# Substitutions in a minibinder against a CopG family transcriptional regulator

The target, from a CopG family transcriptional regulator: MKRDKVILTRVDEYIAERIEYITNNSKDIELTKSEVVRIILHAFFRSQKDKDFEKVRELAIKMRKGLL

The starting design, a 91-residue minibinder: NKHVKLIKYVDNFIAKQGFSYDTAIASFISLTMVTSVILRKKRAGLTKKQTRKKGRQALQFLVEVFEFSPKDAKALKKAVDKLVDIVFEPN

Here is the predicted structure of the unmutated complex.
């Protein structure tokens, strides 16, 4: 399957540093930041399966209220 | 660097719990989101006590979203308290 779609977003400093941490400590398998983000997204959708829609909506509501 | 300490704590905590794959992913997401909340509240000037309350409140929402068991929710609450402790440590 081709990975030819681009999504741009901003993340807070802690999230960015966590992505960098994984990347920098995975040089033995040559992970890039893009691959780390893809792996995290894949893990979310795989683990949440048919409930991902509901959970993303609930999280979004709480984030918009400043509760998350 | 406090961020590295927070990252290492979360990774080690999850590794020790023996969670299923799905629970480990939900816990990773939840503790990462709560860490961001804690950091944001401290930057906004909240005290340690106020920040702990906000971190615990954020965790409770995530417990509801991800449907953590009572046992797992209790363990995650202890982790949130430790994350607050780390964030408020003197340099």

The site is mostly helical. The binder's first helix lies against target E13, Y14, E17, R18 and Y21. Its second runs from target A43, F44 and S47 toward Y14 and the terminal L68, and its third meets target residues including K55, E58, L59, K62 and L67. All structures and outcomes here come from computed predictions, not from measurements.

## I7D/D22I

Binder I7, in helix 1, rests against target Y14, R18 and Y21, while binder D22, in helix 2, touches target S47. Should you prioritize I7D/D22I when choosing which binders to make?

No, predicted binding falls far below that of the start, which is retained. The mutant cannot be placed reliably on the target. Burying a charge among tyrosine rings at position 7 is a plausible cause, though the substitutions are not separated.

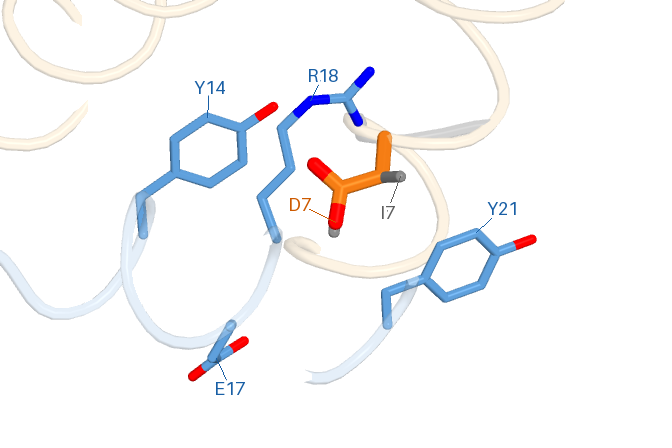
I7D laid onto the earlier design's pose near target Y14, E17, R18 and Y21, with the old side chain gray, the new one orange and target residues blue. These views use one predicted model apiece and draw its polar contacts as dashes; only those that persist from model to model count as bonds in the text.

## V10T/A26N

Binder V10, in helix 1, grazes target R18, and binder A26, in helix 2, has no consistent partner. Is V10T/A26N predicted to bind less or more avidly than the start?

More avidly, and both substitutions are carried forward. T10 brushes target Y14 and R18, and N26 hydrogen-bonds to target Q48. Binder I25 loses target A43, and binder E67 loses its salt bridge to target K51. The new bond between amides may explain the gain, but neither substitution is tested alone.

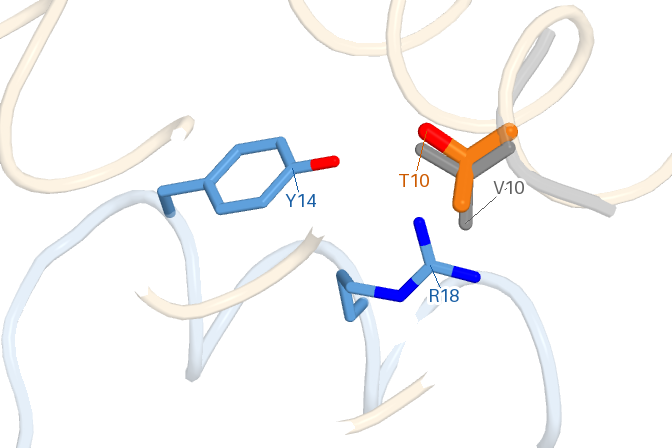
V10T beside target Y14 and R18.

## H3R/T35A

Binder H3, in helix 1, lies against target E13, Y14 and E17, hydrogen-bonding to E17. Binder T35, in helix 2, also touches Y14. If H3R/T35A is made, would you expect a stronger or weaker binder than the best design so far?

Much weaker, by prediction, so it is set aside. R3 forms salt bridges with target E13 and E17, and A35 still meets target Y14. Among shifts elsewhere, binder F61 loses target L67 and binder F66 loses target K55. The local contacts do not explain so large a fall.

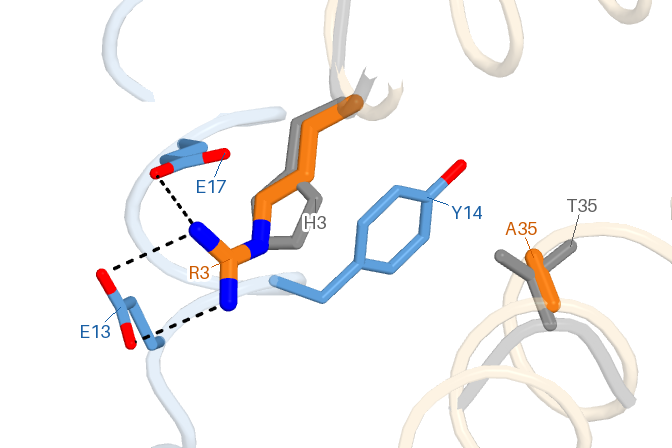
H3R/T35A with target E13, Y14 and E17.

## V4N/A58F

Binder V4, in helix 1, only just reaches target Y21, and binder A58, in helix 3, skims target L67 and L68. Does V4N/A58F deserve priority?

No, computed binding drops sharply, and no dependable bound arrangement emerges. Phenylalanine may be too large for the alanine's space, and asparagine is a poor helix former, so either could be responsible.

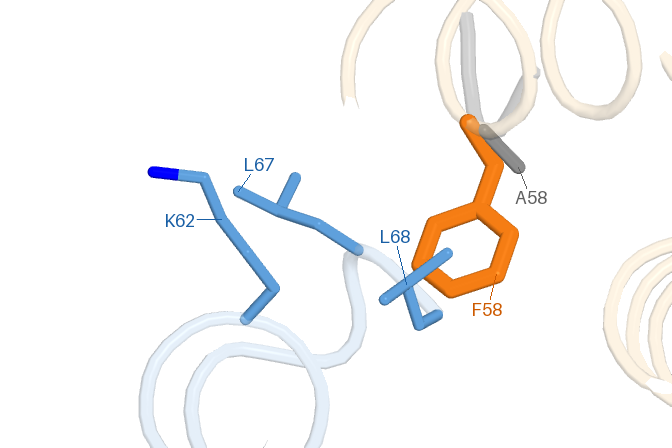
A58F laid onto the earlier design's pose, with target K62, L67 and L68.

## R40W/V65D

Binder R40, in helix 2, hydrogen-bonds to the backbone of target L68. Binder V65, in helix 3, nestles among target K55, E58 and L59. Would you expect R40W/V65D to bind less or more avidly than the best design so far?

Less avidly in the model, so neither is kept. W40 rests on target G66. D65 makes a backbone hydrogen bond with target K55 and a salt bridge with K62, but sits close to the target's negative E58. Repulsion and lost nonpolar packing may outweigh the new bonds, though W40 could contribute.

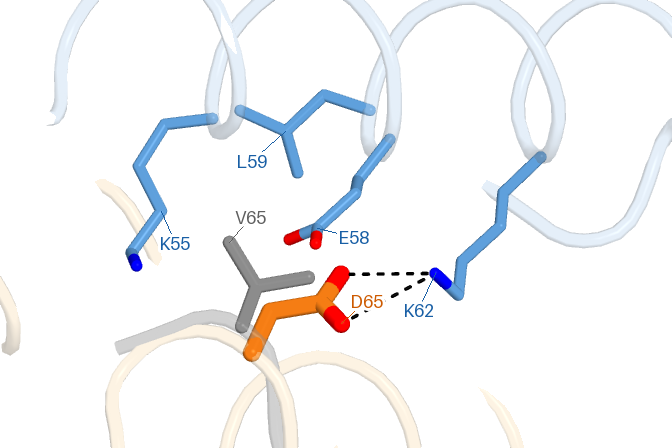
V65D among target K55, E58, L59 and K62.

## L6Y

Binder L6, in helix 1, leans on target Y14. Would you predict a stronger or weaker binder with L6Y?

The prediction is weaker, so leucine stays. Y6 keeps that contact and hydrogen-bonds to target E17, but binder H3 loses its packing against target E13 and Y14. The larger ring probably displaces its neighbor, a cost that contacts gained elsewhere seem not to repay.

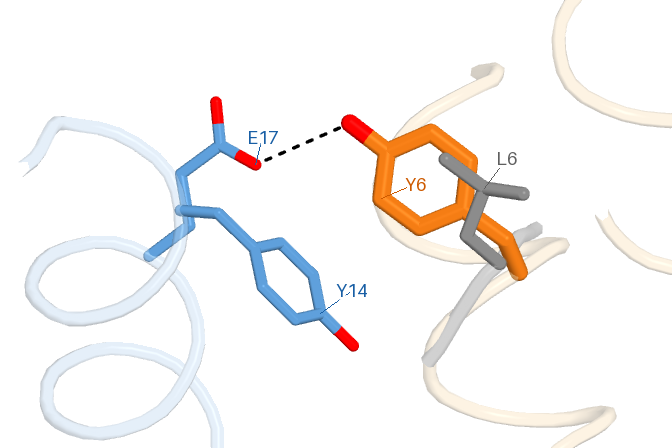
L6Y beside target Y14 and E17.

## D11I/R40M

Binder D11, in helix 1, forms a salt bridge with target R18, while binder R40 bonds to the backbone of target L68. Should D11I/R40M be high on your list to make?

No, deprioritize it, as predicted binding falls steeply. The model finds no convincing placement for the mutant. Neither new side chain can make the old polar bonds, and losing the partner for target R18 may be the larger cost, although it is not isolated.

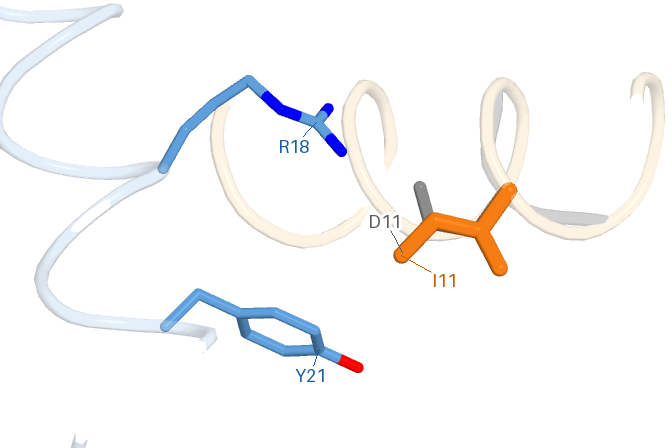
D11I laid onto the earlier design's pose, with target R18 and Y21.

## F61I

Binder F61, in helix 3, sits against target K62 and L67. Is the F61I mutant expected to bind less or more avidly?

It is predicted to bind more avidly, and F61I joins V10T/A26N. I61 touches the same target residues, so the contacts alone give no reason. A more compact nonpolar side chain may simply fit better between them.

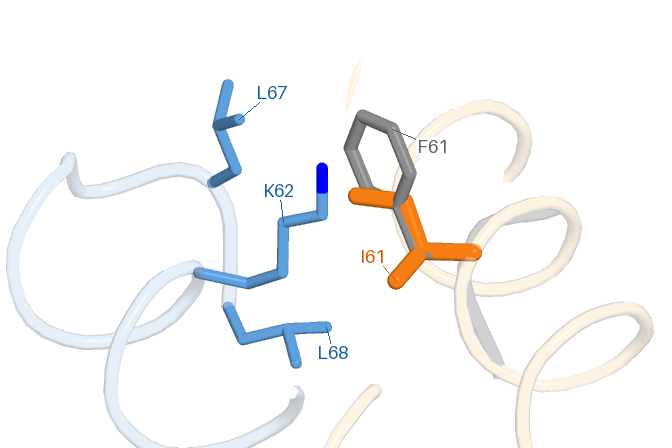
F61I with target K62, L67 and L68.

## F28L/I29F

In the binder's helix 2, F28 now only grazes target R18, and I29 presses on target F44. If F28L/I29F is made, is the modelled binder stronger or weaker?

Stronger in the model, and both substitutions are kept. L28 still grazes target R18, while F29 reaches target L59 as well as F44. Binder K8 gains contact with target Y21, binder I25 regains target A43, and binder D22 hydrogen-bonds to target S47. A ring spanning two hydrophobic residues plausibly helps, but the credit belongs to the pair.

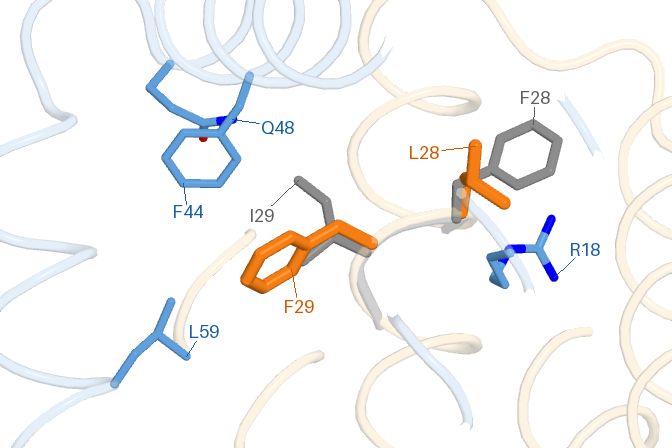
F28L/I29F with target R18, F44, Q48 and L59.

## I61R

In the best design so far, binder I61 touches target K62, L67 and also L68. Should you prioritize I61R?

No, predicted binding is far weaker, and isoleucine stays. R61 keeps target K62 and L67 but not L68, and binder V65 loses target E58. A positive charge probably suits this spot poorly, since it is lined by leucines and a lysine.

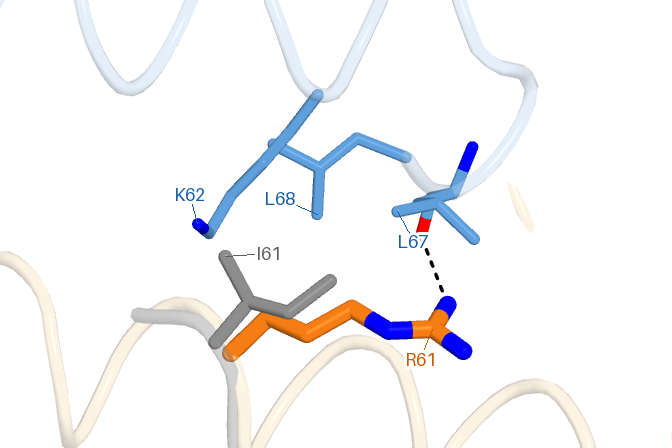
I61R with target K62, L67 and L68.

## R40Y

Binder R40 donates a hydrogen bond to the backbone of L68, at the end of the target chain. Would you expect R40Y to bind less or more avidly?

About equally avidly, by computation, so arginine remains. Y40 makes no lasting contact with the target, which suggests that the arginine's hydrogen bond adds little.

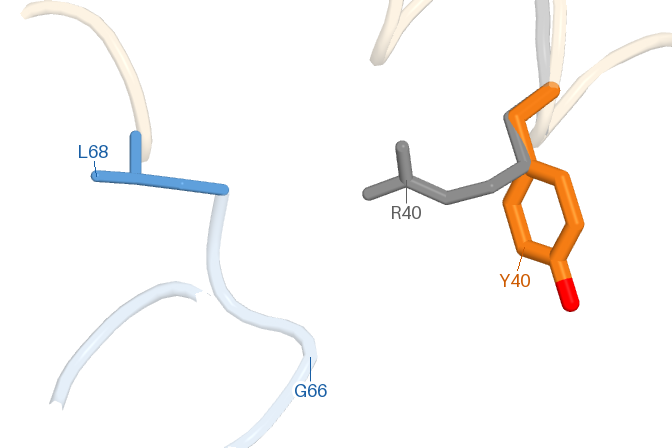
R40Y near target G66 and L68.

## I7Y/R40M

Binder I7 fits among target Y14, R18 and Y21, and binder R40 reaches the backbone of target L68. Would you predict I7Y/R40M to be a stronger or weaker binder?

Weaker, the model says, and it is not adopted. Y7 keeps the same partners, M40 scarcely reaches target L68, and binder T32 loses target R18. Since R40Y gives up the hydrogen bond without evident cost, crowding by the tyrosine is the likelier cause.

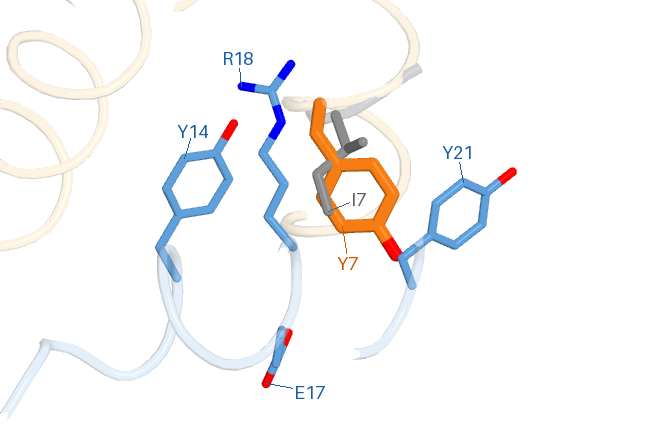
I7Y among target Y14, E17, R18 and Y21.

## D22E/V65I

Binder D22 now touches and hydrogen-bonds to target S47 and forms a salt bridge with target K49. Binder V65 contacts target K55, E58 and L59. Is there reason to prioritize D22E/V65I?

No particular reason: predicted binding is essentially unchanged, and the best design so far stands. E22 keeps the packing and salt bridge without the hydrogen bond, and I65 keeps the valine's partners. Both preserve side-chain character, which probably explains the tolerance.

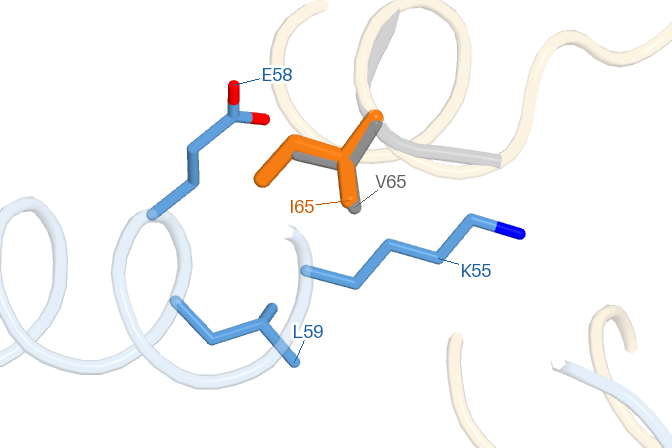
V65I with target K55, E58 and L59.

## I25D

Binder I25, in helix 2, covers target A43 and S47. Is I25D predicted to bind less or more avidly than the best design so far?

Far less avidly, so it is dropped. D25 gains a salt bridge with target R46 and a hydrogen bond to S47, but the nonpolar packing disappears. Binder D22 also loses target S47, and binder F66 loses target F44. The polar bonds apparently cannot pay for stripping water from a charge and unsettling nearby contacts.

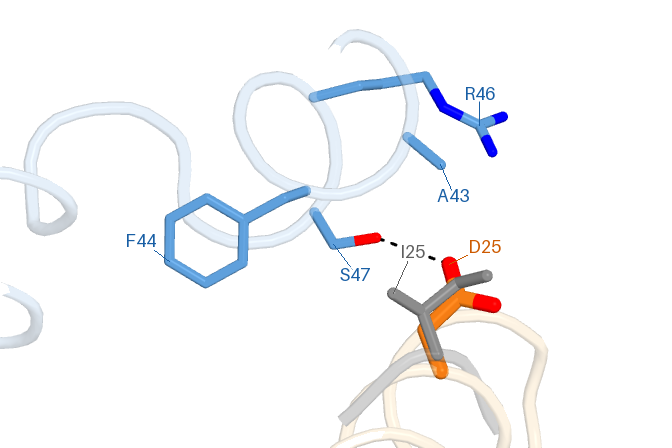
I25D with target A43, F44, R46 and S47.

## H3L/V65I

Binder H3 touches target E13 and Y14 and hydrogen-bonds to E17, while binder V65 meets target K55, E58 and L59. With H3L/V65I, would you expect a stronger or weaker binder?

Neither: computed binding is comparable, and the pair is not carried forward. L3 rests on target E13 and E17 without the hydrogen bond, and I65 keeps the same neighbors. Gains elsewhere, including a salt bridge from binder R43 to target E13, may offset what the histidine supplies.

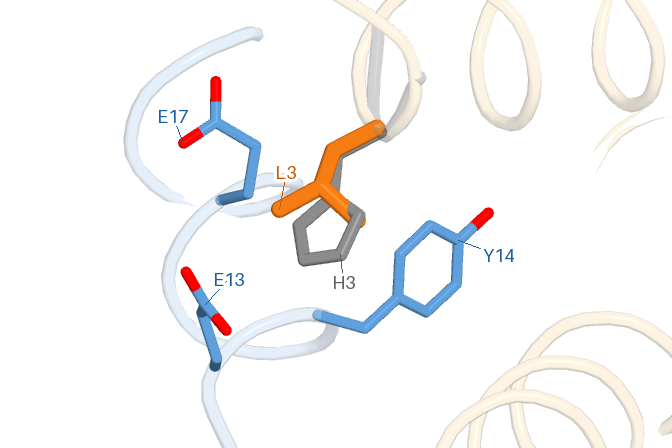
H3L beside target E13, Y14 and E17.

## N26F/R40N

Binder N26 hydrogen-bonds to target Q48, and binder R40, further along helix 2, to the backbone of target L68. Should N26F/R40N be among the first binders you make?

No, its predicted binding falls a long way. F26 lies against target S47 and Q48 with no hydrogen bond, N40 has no stable partner, and binder D22 loses its salt bridge to target K49. Given the tolerance of R40Y, the bulky ring in this polar patch is the main suspect.

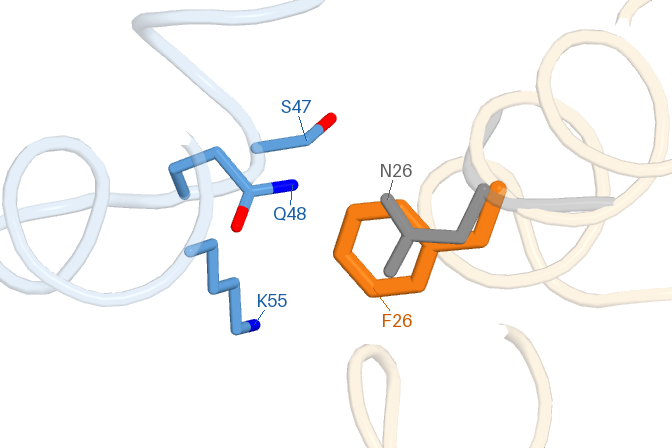
N26F with target S47, Q48 and K55.

## D22M

Binder D22 holds a hydrogen bond to target S47 and a salt bridge to target K49. Do you expect D22M to bind less or more avidly?

About as avidly in the prediction, so aspartate stays. M22 lies along both target residues with neither polar bond. Those bonds may be worth little in competition with water, or the new packing may replace them.

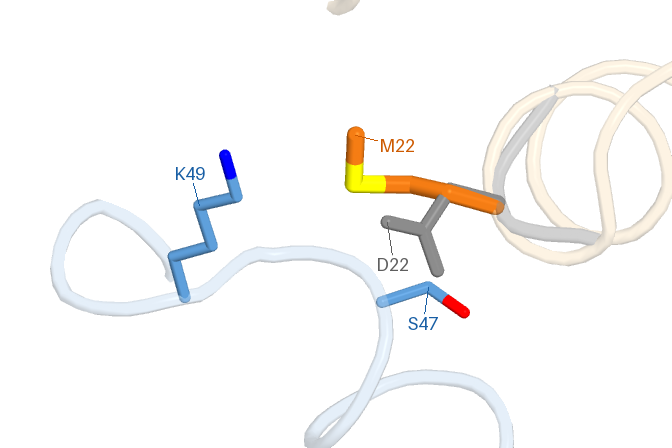
D22M beside target S47 and K49.

## N26E

Binder N26 offers a neutral amide that hydrogen-bonds to target Q48. If N26E is made, is the predicted binder stronger or weaker?

Weaker by prediction, and asparagine is retained. E26 still hydrogen-bonds to target Q48 and also rests against it, but binder D22 loses its hydrogen bond to target S47. D22M tolerates that loss, so the cost more likely comes from the glutamate's extra length or charge.

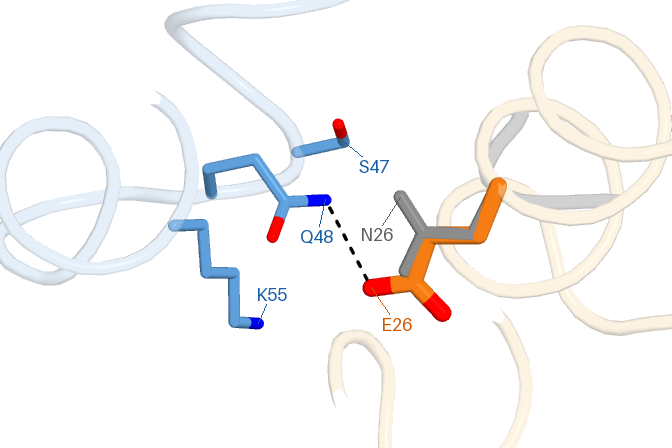
N26E with target S47, Q48 and K55.

## The final design and what the target wants

The best design overall carries V10T/A26N/F28L/I29F/F61I. It has a confidently modelled interface and is predicted to bind far better than the start.

Its sequence: NKHVKLIKYTDNFIAKQGFSYDTAINSLFSLTMVTSVILRKKRAGLTKKQTRKKGRQALQILVEVFEFSPKDAKALKKAVDKLVDIVFEPN

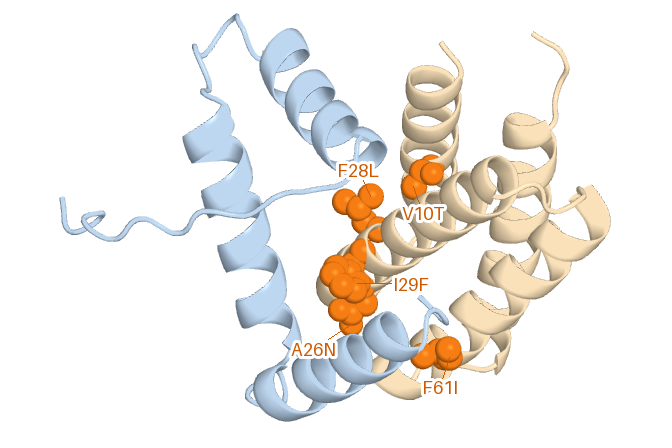
The whole final complex, with the target pale blue, the binder pale orange and side chains that differ from the start as orange spheres.

The predictions favor well-fitted nonpolar side chains across all three contacting helices. The clearest cases are binder I25 over target A43 and S47, and binder I61 against target K62, L67 and L68. Paired substitutions also point to isoleucine at binder position 7 among target Y14, R18 and Y21, phenylalanine at 29 (with leucine at 28) against target F44 and L59, and valine or isoleucine at 65.

Among polar contacts, the predictions favor a small neutral amide at binder position 26 facing target Q48 and, less certainly, aspartate at 11 facing target R18. Other binder positions look more forgiving: 22 accepts glutamate or methionine, 40 accepts tyrosine, and 3 accepts leucine alongside V65I.

They argue against aspartate at binder position 25, arginine at 61, glutamate at 26 and tyrosine at 6. With less certainty, they also disfavor aspartate at 7 or 65 and large rings at 7, 26 or 58. An added salt bridge or hydrogen bond is no assurance of better predicted binding, especially when it disturbs the packing around it.